# Fitting a nanobody to a charged surface of RecX

How does a protein grip a surface that is comfortable in water? This site on the regulatory protein RecX, from Desulfuromonadales, is mostly helical and mixes acidic, basic and neutral polar side chains with a few hydrophobic ones. A binder that covers those polar groups strips away their water and must offer something in return. Every structure and binding effect described here is computed, and none is measured.

The target sequence is: MSATSPWNAALALLARRDRSEGELAARLRRKGFTEEEIAATLERCREYGYLDDARFARQRARSLVSNGRAVGGRLRAELKQQGIDEELARQAAEEVENDIDSDQLLAELLERRFPGFSYAEADDRRRRRVIHYFLRRGFSFERILVHCKNADT

The starting nanobody is: DVQLVESGGGLVQAGGSLRVSCAASGRTSSIGTMGWFRQAPGKEREFVAAIKLSGGSTYYADSVKGRFTISRDSAKNTVYLQMNSLKPEDTAVYYCAATPGFWKKISVGAEKYDYWGQGTQVTVSS

Predicted complex (target, then binder):
């Protein structure tokens, strides 16, 4: 007999941090619970308010943006990778983007990550490294260039 | 990094007034909102008031509206909380907090604030 119920396993996982329903299901599956046990456990978690994918998506989106890890299309992709459906990911990303000044975020990240960077004085290799850093995180090329060139003033 | 240092706490009788200050130092150009939370013994931190450093808009918890005023000295990166008509239930450790300027709205959630001071004790006796 297993000593741990699917309910207690779910509570232990959720006590560590908030999770999407898809992630919790995957972790319970890895622990060997049946699909029927997982479904019943997820429903109970939803009823108690312990699972809420919209809440998870909003909180995760804010964390990703504030830590400078993702914006724009990259942010939506990151949320989907974490088990959030496309519509919720779109809504959460839109909500956080409406609450940020993305130009100010970019300017702050440029100063913190690349202190002393001068676009005018940098060679092409340095310019590309800085630009690519922000491109990978979802910032637009046009806005990156504006901020890189303005950092010299 | 940003450092926040509170001052001005103390003991005051009910009905009295007290002003606490929070001075920001370090990378202060990245700060967009400064505010105050408080924590009474055995309770969670609760929002008190905040001010956006650009534009000066403010937001107050319902429990302090009309009694507390948040203001700033833009030249010194300092925020003040003027507390009038103090009540014993205002007794708490008052924490200064700040969040980056790229957030447009004032948040009342403590989890949204990135920078915190060490707190200053305010005690209101009857």
């Amino acid at each position: 007999m297993s000593a741990t119920s699917p309910w207690n396993a779910a509570l232990a996982l959720l006590a560590r941090r908030d999770r999407s329903e898809g992630e919790l299901a995957a972790r319970l599956r890895r622990k060997g619970f049946t699909e029927e046990e997982i479904a019943a456990t997820l429903e109970r978690c939803r009823e108690y308010g312990y699972l809420d994918d919209a809440r998870f998506a909003r909180q995760r989106a804010r964390s990703l943006v504030s830590n400078g890890r993702a914006v724009g299309g990259r942010l939506r992709a990151e949320l989907k990778q974490q088990g959030i459906d496309e519509e919720l990911a779109r809504q959460a990303a839109e909500e956080v983007e409406n609450d940020i000044d993305s130009d100010q975020l970019l300017a702050e990240l440029l100063e913190r990550r690349f202190p002393g960077f001068s676009y005018a004085e940098a060679d092409d290799r340095r310019r590309r490294r800085v630009i690519h850093y922000f491109l990978r995180r979802g910032f637009s090329f046009e806005r990156i260039l504006v901020h890189c060139k303005n950092a010299d003033t | 990094d940003v450092q926040l240092v509170e001052s001005g706490g103390g003991l005051v009788q009910a009905g009295g007034s007290l002003r606490v200050s929070c001075a920001a130092s370090g990378r202060t150009s990245s700060i967009g909102t400064m505010g105050w939370f408080r924590q009474a013994p055995g309770k969670e931190r609760e929002f008190v008031a905040a001010i956006k450093l650009s534009g000066g808009s403010t937001y107050y918890a319902d429990s302090v509206k009309g009694r507390f005023t948040i203001s700033r000295d833009s030249a010194k990166n300092t925020v003040y909380l003027q507390m009038n008509s103090l009540k014993p239930e205002d007794t708490a450790v008052y924490y200064c907090a700040a969040t980056p300027g790229f957030w447009k709205k004032i948040s009342v959630g403590a989890e949204k604030y990135d920078y915190w001071g060490q707190g200053t004790q305010v005690t209101v006796s009857s």

Residues are numbered sequentially along each chain, without an antibody numbering scheme. All mutations are in the nanobody, in its binding loops CDR1 and CDR3. Each mutant is made from the incumbent, the best design so far, and compared with it.

## Isoleucine in place of Asp114

Problem: What happens when hydrophobic isoleucine replaces acidic Asp114 in CDR3?

Solution: Predicted binding is improved, and this mutant becomes the incumbent. Aspartate has no stable contact with the target, whereas isoleucine rests against target Ser66. The binder's Phe102 also gains contact with target Val65 and Ile100, its Trp103 gains a hydrogen bond to target Ser66, and its Lys112 no longer brings a positive charge close to target Arg62. The whole loop seems to settle more snugly.

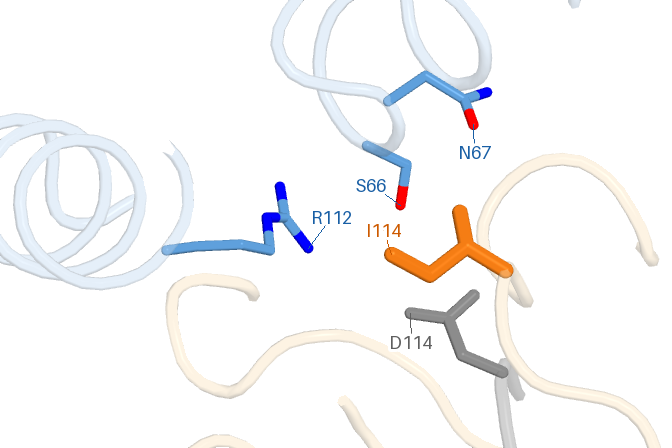
Isoleucine (orange) in place of Asp114 (gray), with target Ser66, Asn67 and Arg112 in blue. Throughout, dashed lines are the polar contacts of just the one model drawn; the discussion ignores those that don't recur across predictions.

## Leucine in place of Phe102

Problem: Can leucine, also hydrophobic, stand in for Phe102 in CDR3?

Solution: The mutant is far less likely to bind, by the model, and is set aside. Phenylalanine lies against target Val65, Ser66, Ile100, Gln104, Leu105 and Glu108, while its backbone hydrogen-bonds to that of target Asp101. With leucine, no reliable bound arrangement emerges. A smaller, branched side chain probably cannot span what the flat ring covers.

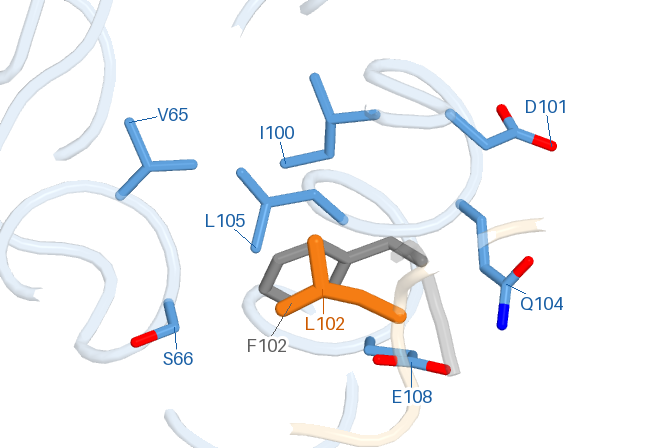
Leucine in place of Phe102, with target Val65, Ser66, Ile100, Gln104, Leu105 and Glu108.

## Arginine in place of Lys104

Problem: Does it matter if arginine supplies the positive charge of Lys104 in CDR3?

Solution: Predicted binding is unchanged, so lysine stays. Both residues pair backbone to backbone with target Asp99 and lean on target Asp99 and Ile100. Arginine adds contact with target Asp101 and a hydrogen bond to the backbone of target Ile100, but more contacts need not mean a better design.

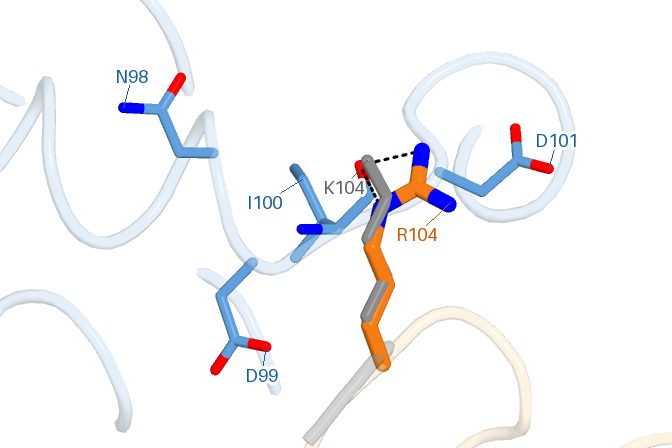
Arginine in place of Lys104, with target Asn98, Asp99, Ile100 and Asp101.

## Leucine in place of Trp103

Problem: How does the design fare with leucine replacing Trp103 in CDR3?

Solution: It is predicted to bind far worse, and tryptophan stays. The indole covers target Arg62, Val65, Ser66, Val96, Asp99 and Ile100, and the residue hydrogen-bonds to target Ser66. The leucine mutant cannot be placed on the target with confidence. Leucine lacks both the broad face and the polar ring nitrogen, and either could matter.

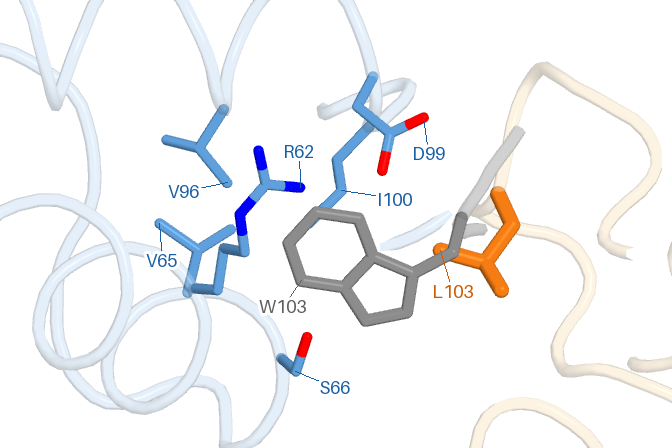
Leucine in place of Trp103, with target Arg62, Val65, Ser66, Val96, Asp99 and Ile100.

## Lysine in place of Arg27

Problem: In CDR1, what follows from exchanging Arg27 for lysine?

Solution: The mutant ranks about level with the incumbent, which keeps arginine. Arg27 presses against target Arg112, putting like charges together, while lysine only grazes target Glu111. Relief from repulsion may offset the lost packing, or neither may count for much.

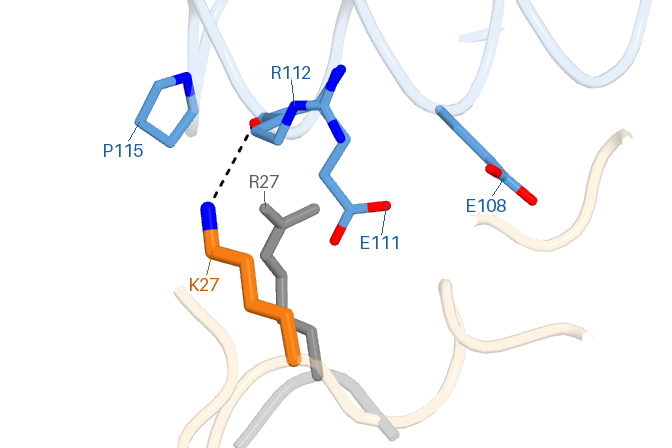
Lysine in place of Arg27, with target Glu108, Glu111 and Arg112.

## Tyrosine in place of Arg27

Problem: What if uncharged, aromatic tyrosine replaces Arg27?

Solution: Predicted binding is reduced, and the mutation is dropped. Tyrosine leaves target Arg112 and lies against target Glu111. Since lysine is tolerated, a flexible, positive side chain may suit the nearby target Glu108 and Glu111 better than a neutral ring does.

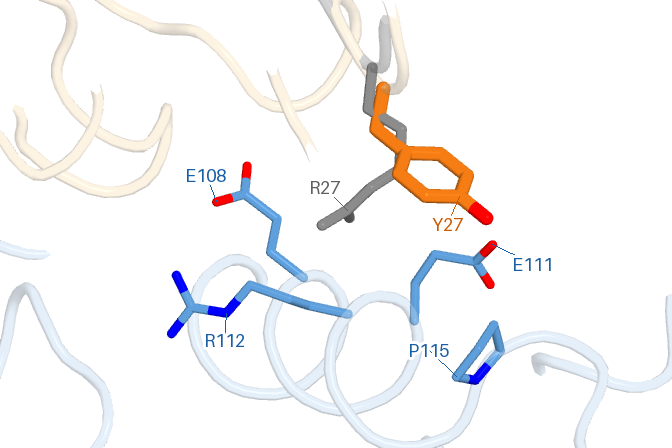
Tyrosine in place of Arg27, with target Glu108, Glu111 and Arg112.

## Glutamate in place of Gly101

Problem: Gly101 in CDR3 has no side chain, so what does glutamate do there?

Solution: The model finds binding about as likely as before, and glutamate is not adopted. Glycine hydrogen-bonds to target Gln104 through its backbone. Glutamate both hydrogen-bonds to that residue and packs against it, but carrying a negative charge toward an acid-rich helix may cancel any gain.

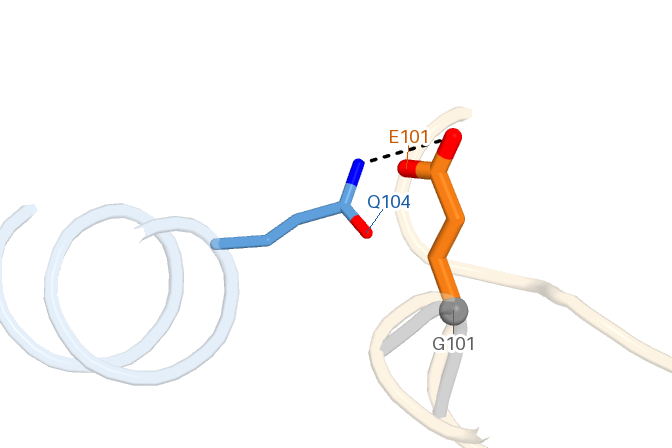
Glutamate in place of Gly101, with target Gln104.

## Asparagine in place of Gly101

Problem: How does asparagine, a short neutral amide, fare as a replacement for Gly101?

Solution: This mutant ranks higher and takes over as the incumbent. Asparagine packs against target Gln104, although glycine's backbone hydrogen bond is no longer seen. The contacts alone do not explain its advantage over glutamate, but it may help to add surface without adding charge.

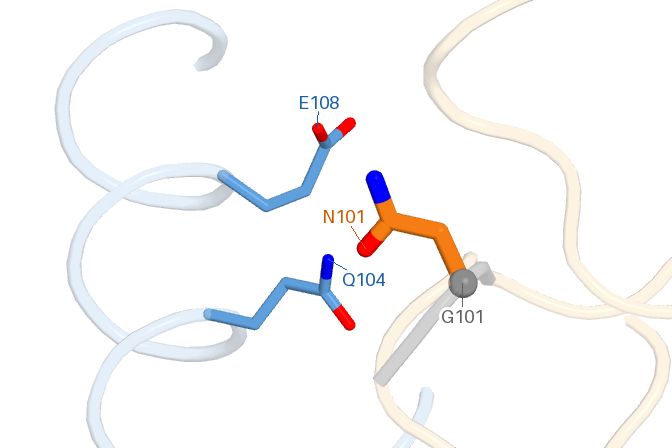
Asparagine in place of Gly101, with target Gln104 and Glu108.

## Arginine in place of Lys104, with Asn101 present

Problem: What does arginine in place of Lys104 do now that the loop carries Asn101?

Solution: Again predicted binding is unchanged, and lysine remains. Arginine preserves the backbone pairing with target Asp99, and once more reaches target Asp101 and the backbone of target Ile100. The shared main-chain bond may matter more than these extras.

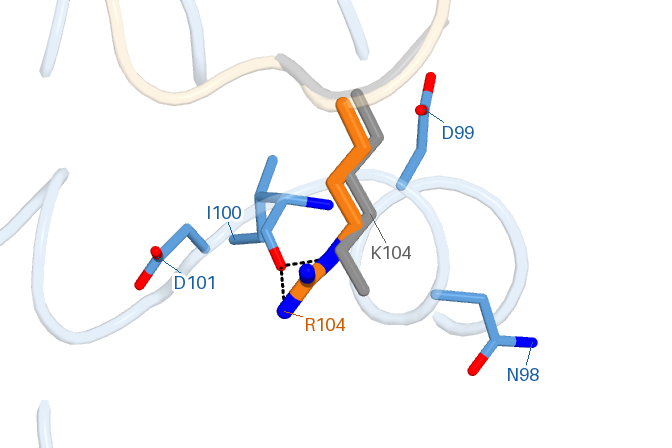
Arginine in place of Lys104, with target Asn98, Asp99, Ile100 and Asp101.

## Phenylalanine in place of Trp103

Problem: Can another aromatic residue, phenylalanine, take the role of Trp103?

Solution: The mutant ranks far lower and is discarded. Of tryptophan's partners, phenylalanine retains only target Ile100, and the hydrogen bond to target Ser66 disappears. The binder's Phe102 loses target Val65 and Glu108, and its Lys112 again sits near the like charge of target Arg62. New contacts from binder Lys104 do not compensate. With leucine's result, this suggests that the site needs the full indole.

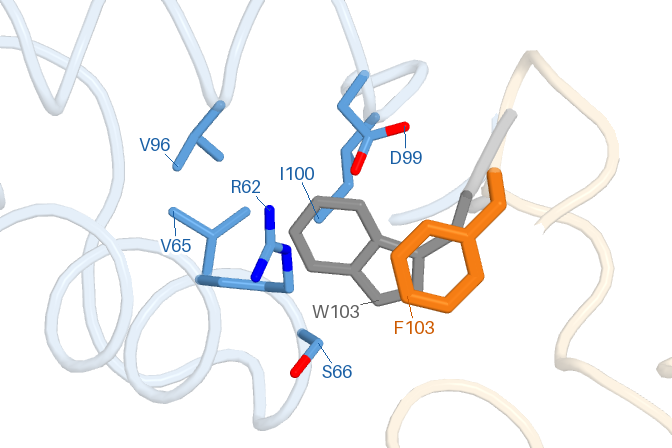
Phenylalanine in place of Trp103, with target Arg62, Val65, Ser66, Val96, Asp99 and Ile100.

## Phenylalanine in place of Tyr115

Problem: What comes of removing a hydroxyl, with phenylalanine replacing Tyr115 in CDR3?

Solution: Predicted binding holds steady, and tyrosine is retained. Tyrosine only brushes target Glu108 and Arg112, and phenylalanine brushes just the latter. At this fringe of the interface, the hydroxyl appears to contribute little.

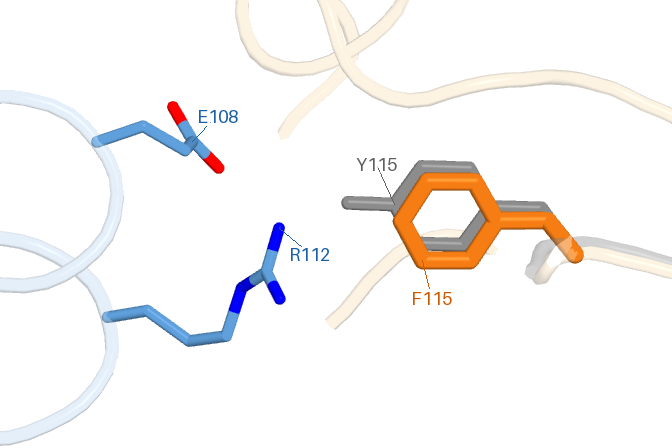
Phenylalanine in place of Tyr115, with target Glu108 and Arg112.

## Asparagine in place of Ser30

Problem: What is the effect of the somewhat larger asparagine in place of Ser30 in CDR1?

Solution: The ranking is about the same, so serine stays. Serine scarcely reaches target Glu108, whereas asparagine packs against it, as does binder Asn101 in this mutant. However, binder Arg27 loses a salt bridge with that same glutamate, so one interaction may simply be traded for others.

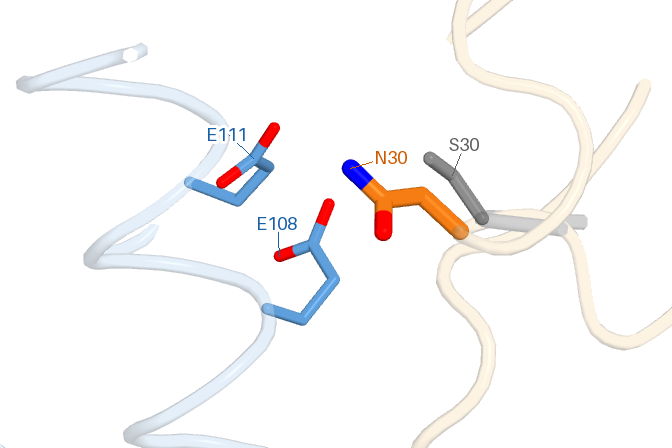
Asparagine in place of Ser30, with target Glu108 and Glu111.

## Phenylalanine in place of Pro100

Problem: How does CDR3 respond when phenylalanine replaces Pro100?

Solution: Predicted binding is greatly reduced, and proline stays. Proline sits against target Ser66, but phenylalanine meets target Arg112 instead. The binder's Asn101 loses its packing on target Gln104, and its Phe102 and Trp103 both lose target Val65. These losses suggest that proline helps position the residues that follow it.

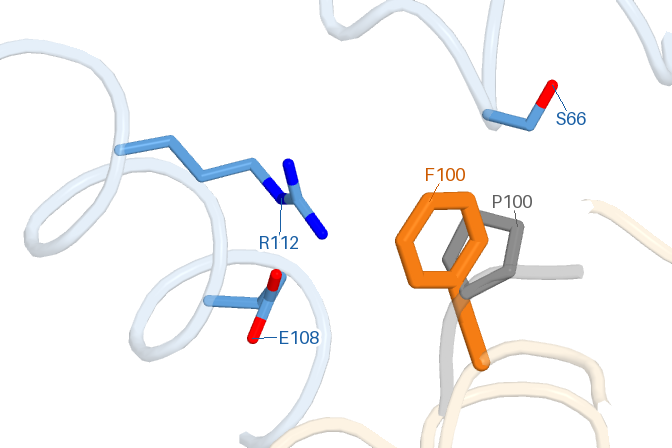
Phenylalanine in place of Pro100, with target Ser66, Glu108 and Arg112.

## Threonine in place of Pro100

Problem: What about replacing Pro100 with threonine, which is much closer in size?

Solution: This mutant is also predicted to bind far worse and is rejected. Where proline gives a defined contact with target Ser66, threonine yields no dependable model of the complex. Bulk alone therefore cannot explain both results. Proline's ring restricts the backbone, and that constraint is probably what both replacements lack.

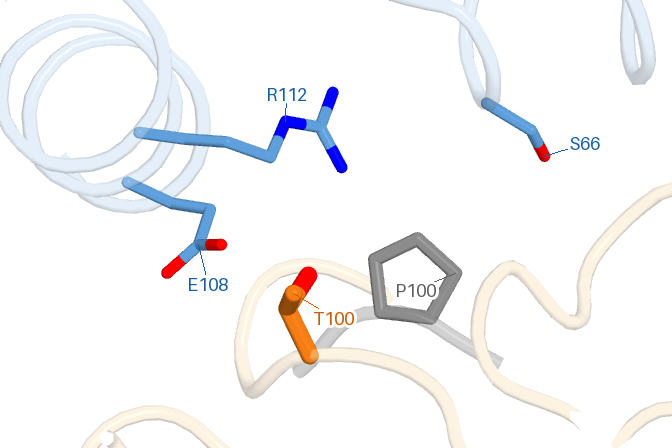
Threonine in place of Pro100, with target Ser66, Glu108 and Arg112.

## Aspartate in place of Lys105

Problem: What does a charge reversal, aspartate in place of Lys105, do in CDR3?

Solution: It makes no real difference to predicted binding, and lysine is kept. Either residue touches target Asp99 and hydrogen-bonds to it through the backbone, although aspartate brings two negative charges together. A main-chain bond is available to both, which may explain the tolerance.

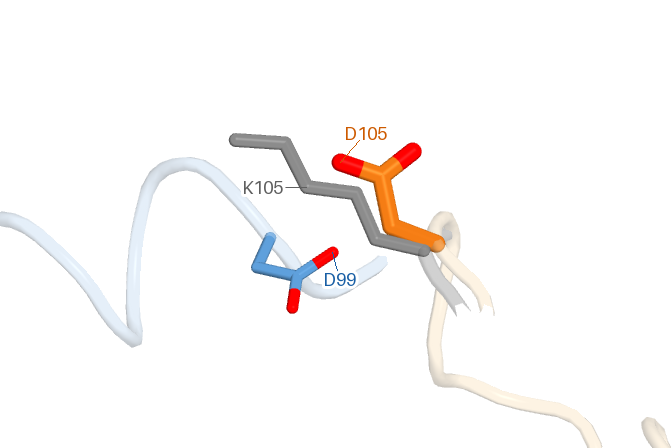
Aspartate in place of Lys105, with target Asp99.

## Histidine in place of Lys104

Problem: How does histidine, shorter and mostly uncharged, compare with Lys104?

Solution: The two rank about equally, so the incumbent stands. Histidine keeps the backbone pairing with target Asp99 and, like arginine, adds contact with target Asp101 and a hydrogen bond to the backbone of target Ile100. Binder Phe102 loses touch with target Glu108. A full positive charge seems unnecessary at this position.

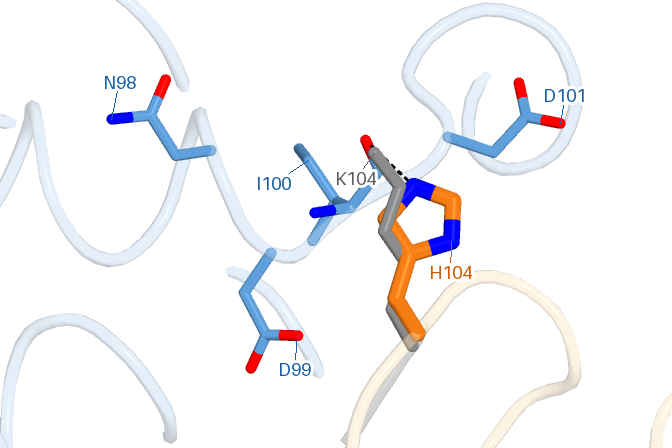
Histidine in place of Lys104, with target Asn98, Asp99, Ile100 and Asp101.

## Tyrosine in place of Ser30

Problem: What happens with a large ring in CDR1, tyrosine in place of Ser30?

Solution: Predicted binding is unchanged, and serine remains. Tyrosine extends serine's faint touch on target Glu108 into packing against both target Glu108 and Glu111, and binder Pro100 also reaches target Glu108. As with asparagine, covering these water-loving carboxylates apparently earns little.

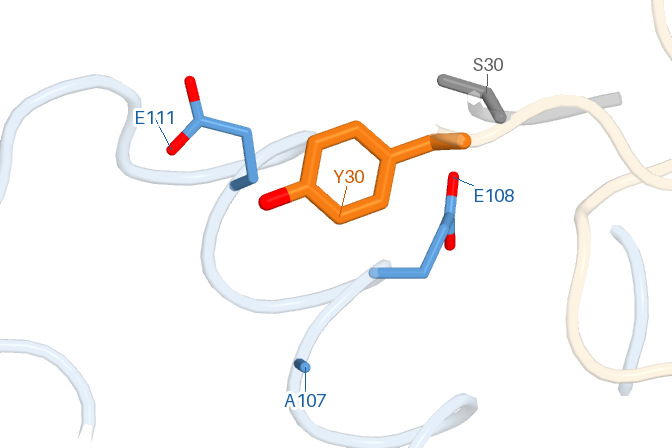
Tyrosine in place of Ser30, with target Ala107, Glu108 and Glu111.

## Isoleucine in place of Lys112

Problem: What results when isoleucine replaces the positively charged Lys112 in CDR3?

Solution: The mutant is more likely to bind, by the model, and becomes the incumbent. Isoleucine keeps lysine's packing against target Arg62 and its backbone hydrogen bond to target Ser66, but gives up a salt bridge with target Asp99. Binder Ser107 gains a hydrogen bond to target Arg62 and binder Lys104 gains one to the backbone of target Asn98, while binder Lys105 lets go of target Asp99. A neutral neighbour for the target's arginine plausibly outweighs the lost salt bridge.

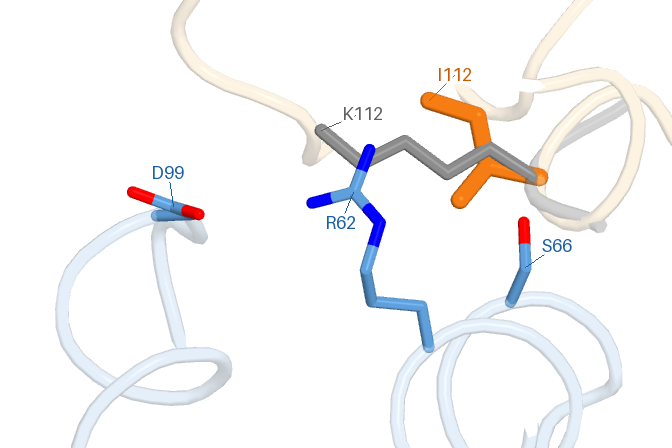
Isoleucine in place of Lys112, with target Arg62, Ser66 and Asp99.

## The resulting design

The best design carries Asn101, Ile112 and Ile114. It is predicted to bind far better than the starting nanobody, and its interface is modelled with confidence.

Its sequence is: DVQLVESGGGLVQAGGSLRVSCAASGRTSSIGTMGWFRQAPGKEREFVAAIKLSGGSTYYADSVKGRFTISRDSAKNTVYLQMNSLKPEDTAVYYCAATPNFWKKISVGAEIYIYWGQGTQVTVSS

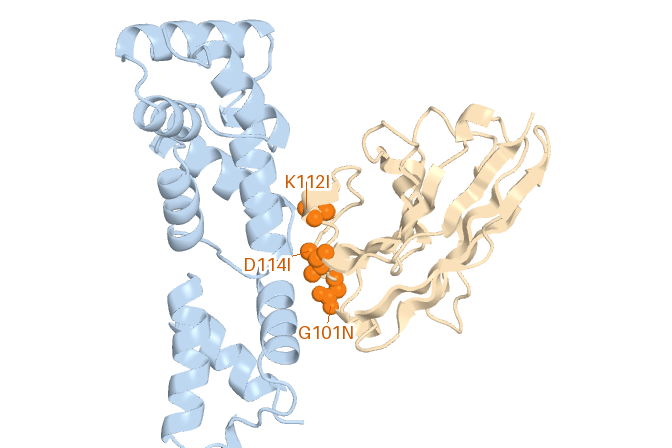
The whole final complex, with the target in pale blue, the binder in pale orange and side chains that differ from the start as orange spheres.

## What this target wants from a binder

The predictions favor an interface built on CDR3. The binder's Phe102 and Trp103 spread their rings over the target's hydrophobic Val65, Val96, Ile100 and Leu105 and the polar residues around them, with Trp103 hydrogen-bonding to target Ser66. Binder Pro100 probably holds the pair in position, and the backbones of binder residues 102 and 104 pair with target Asp101 and Asp99.

Around that core, the model prefers neutral side chains: asparagine at binder position 101, which in the final complex hydrogen-bonds to target Gln104, and isoleucine at 112 and 114, against target Arg62 and Ser66. Target Arg62 also finds polar partners in binder Ser107 and Glu111, neither tested by mutation. Binder position 27 appears to favor a positive charge, with arginine forming a salt bridge to target Glu108, while positions 30, 104, 105 and 115 tolerate the replacements tried.

The predictions argue against shrinking either central ring, replacing the proline, putting tyrosine at binder position 27, or setting a positive charge at binder position 112, beside target Arg62.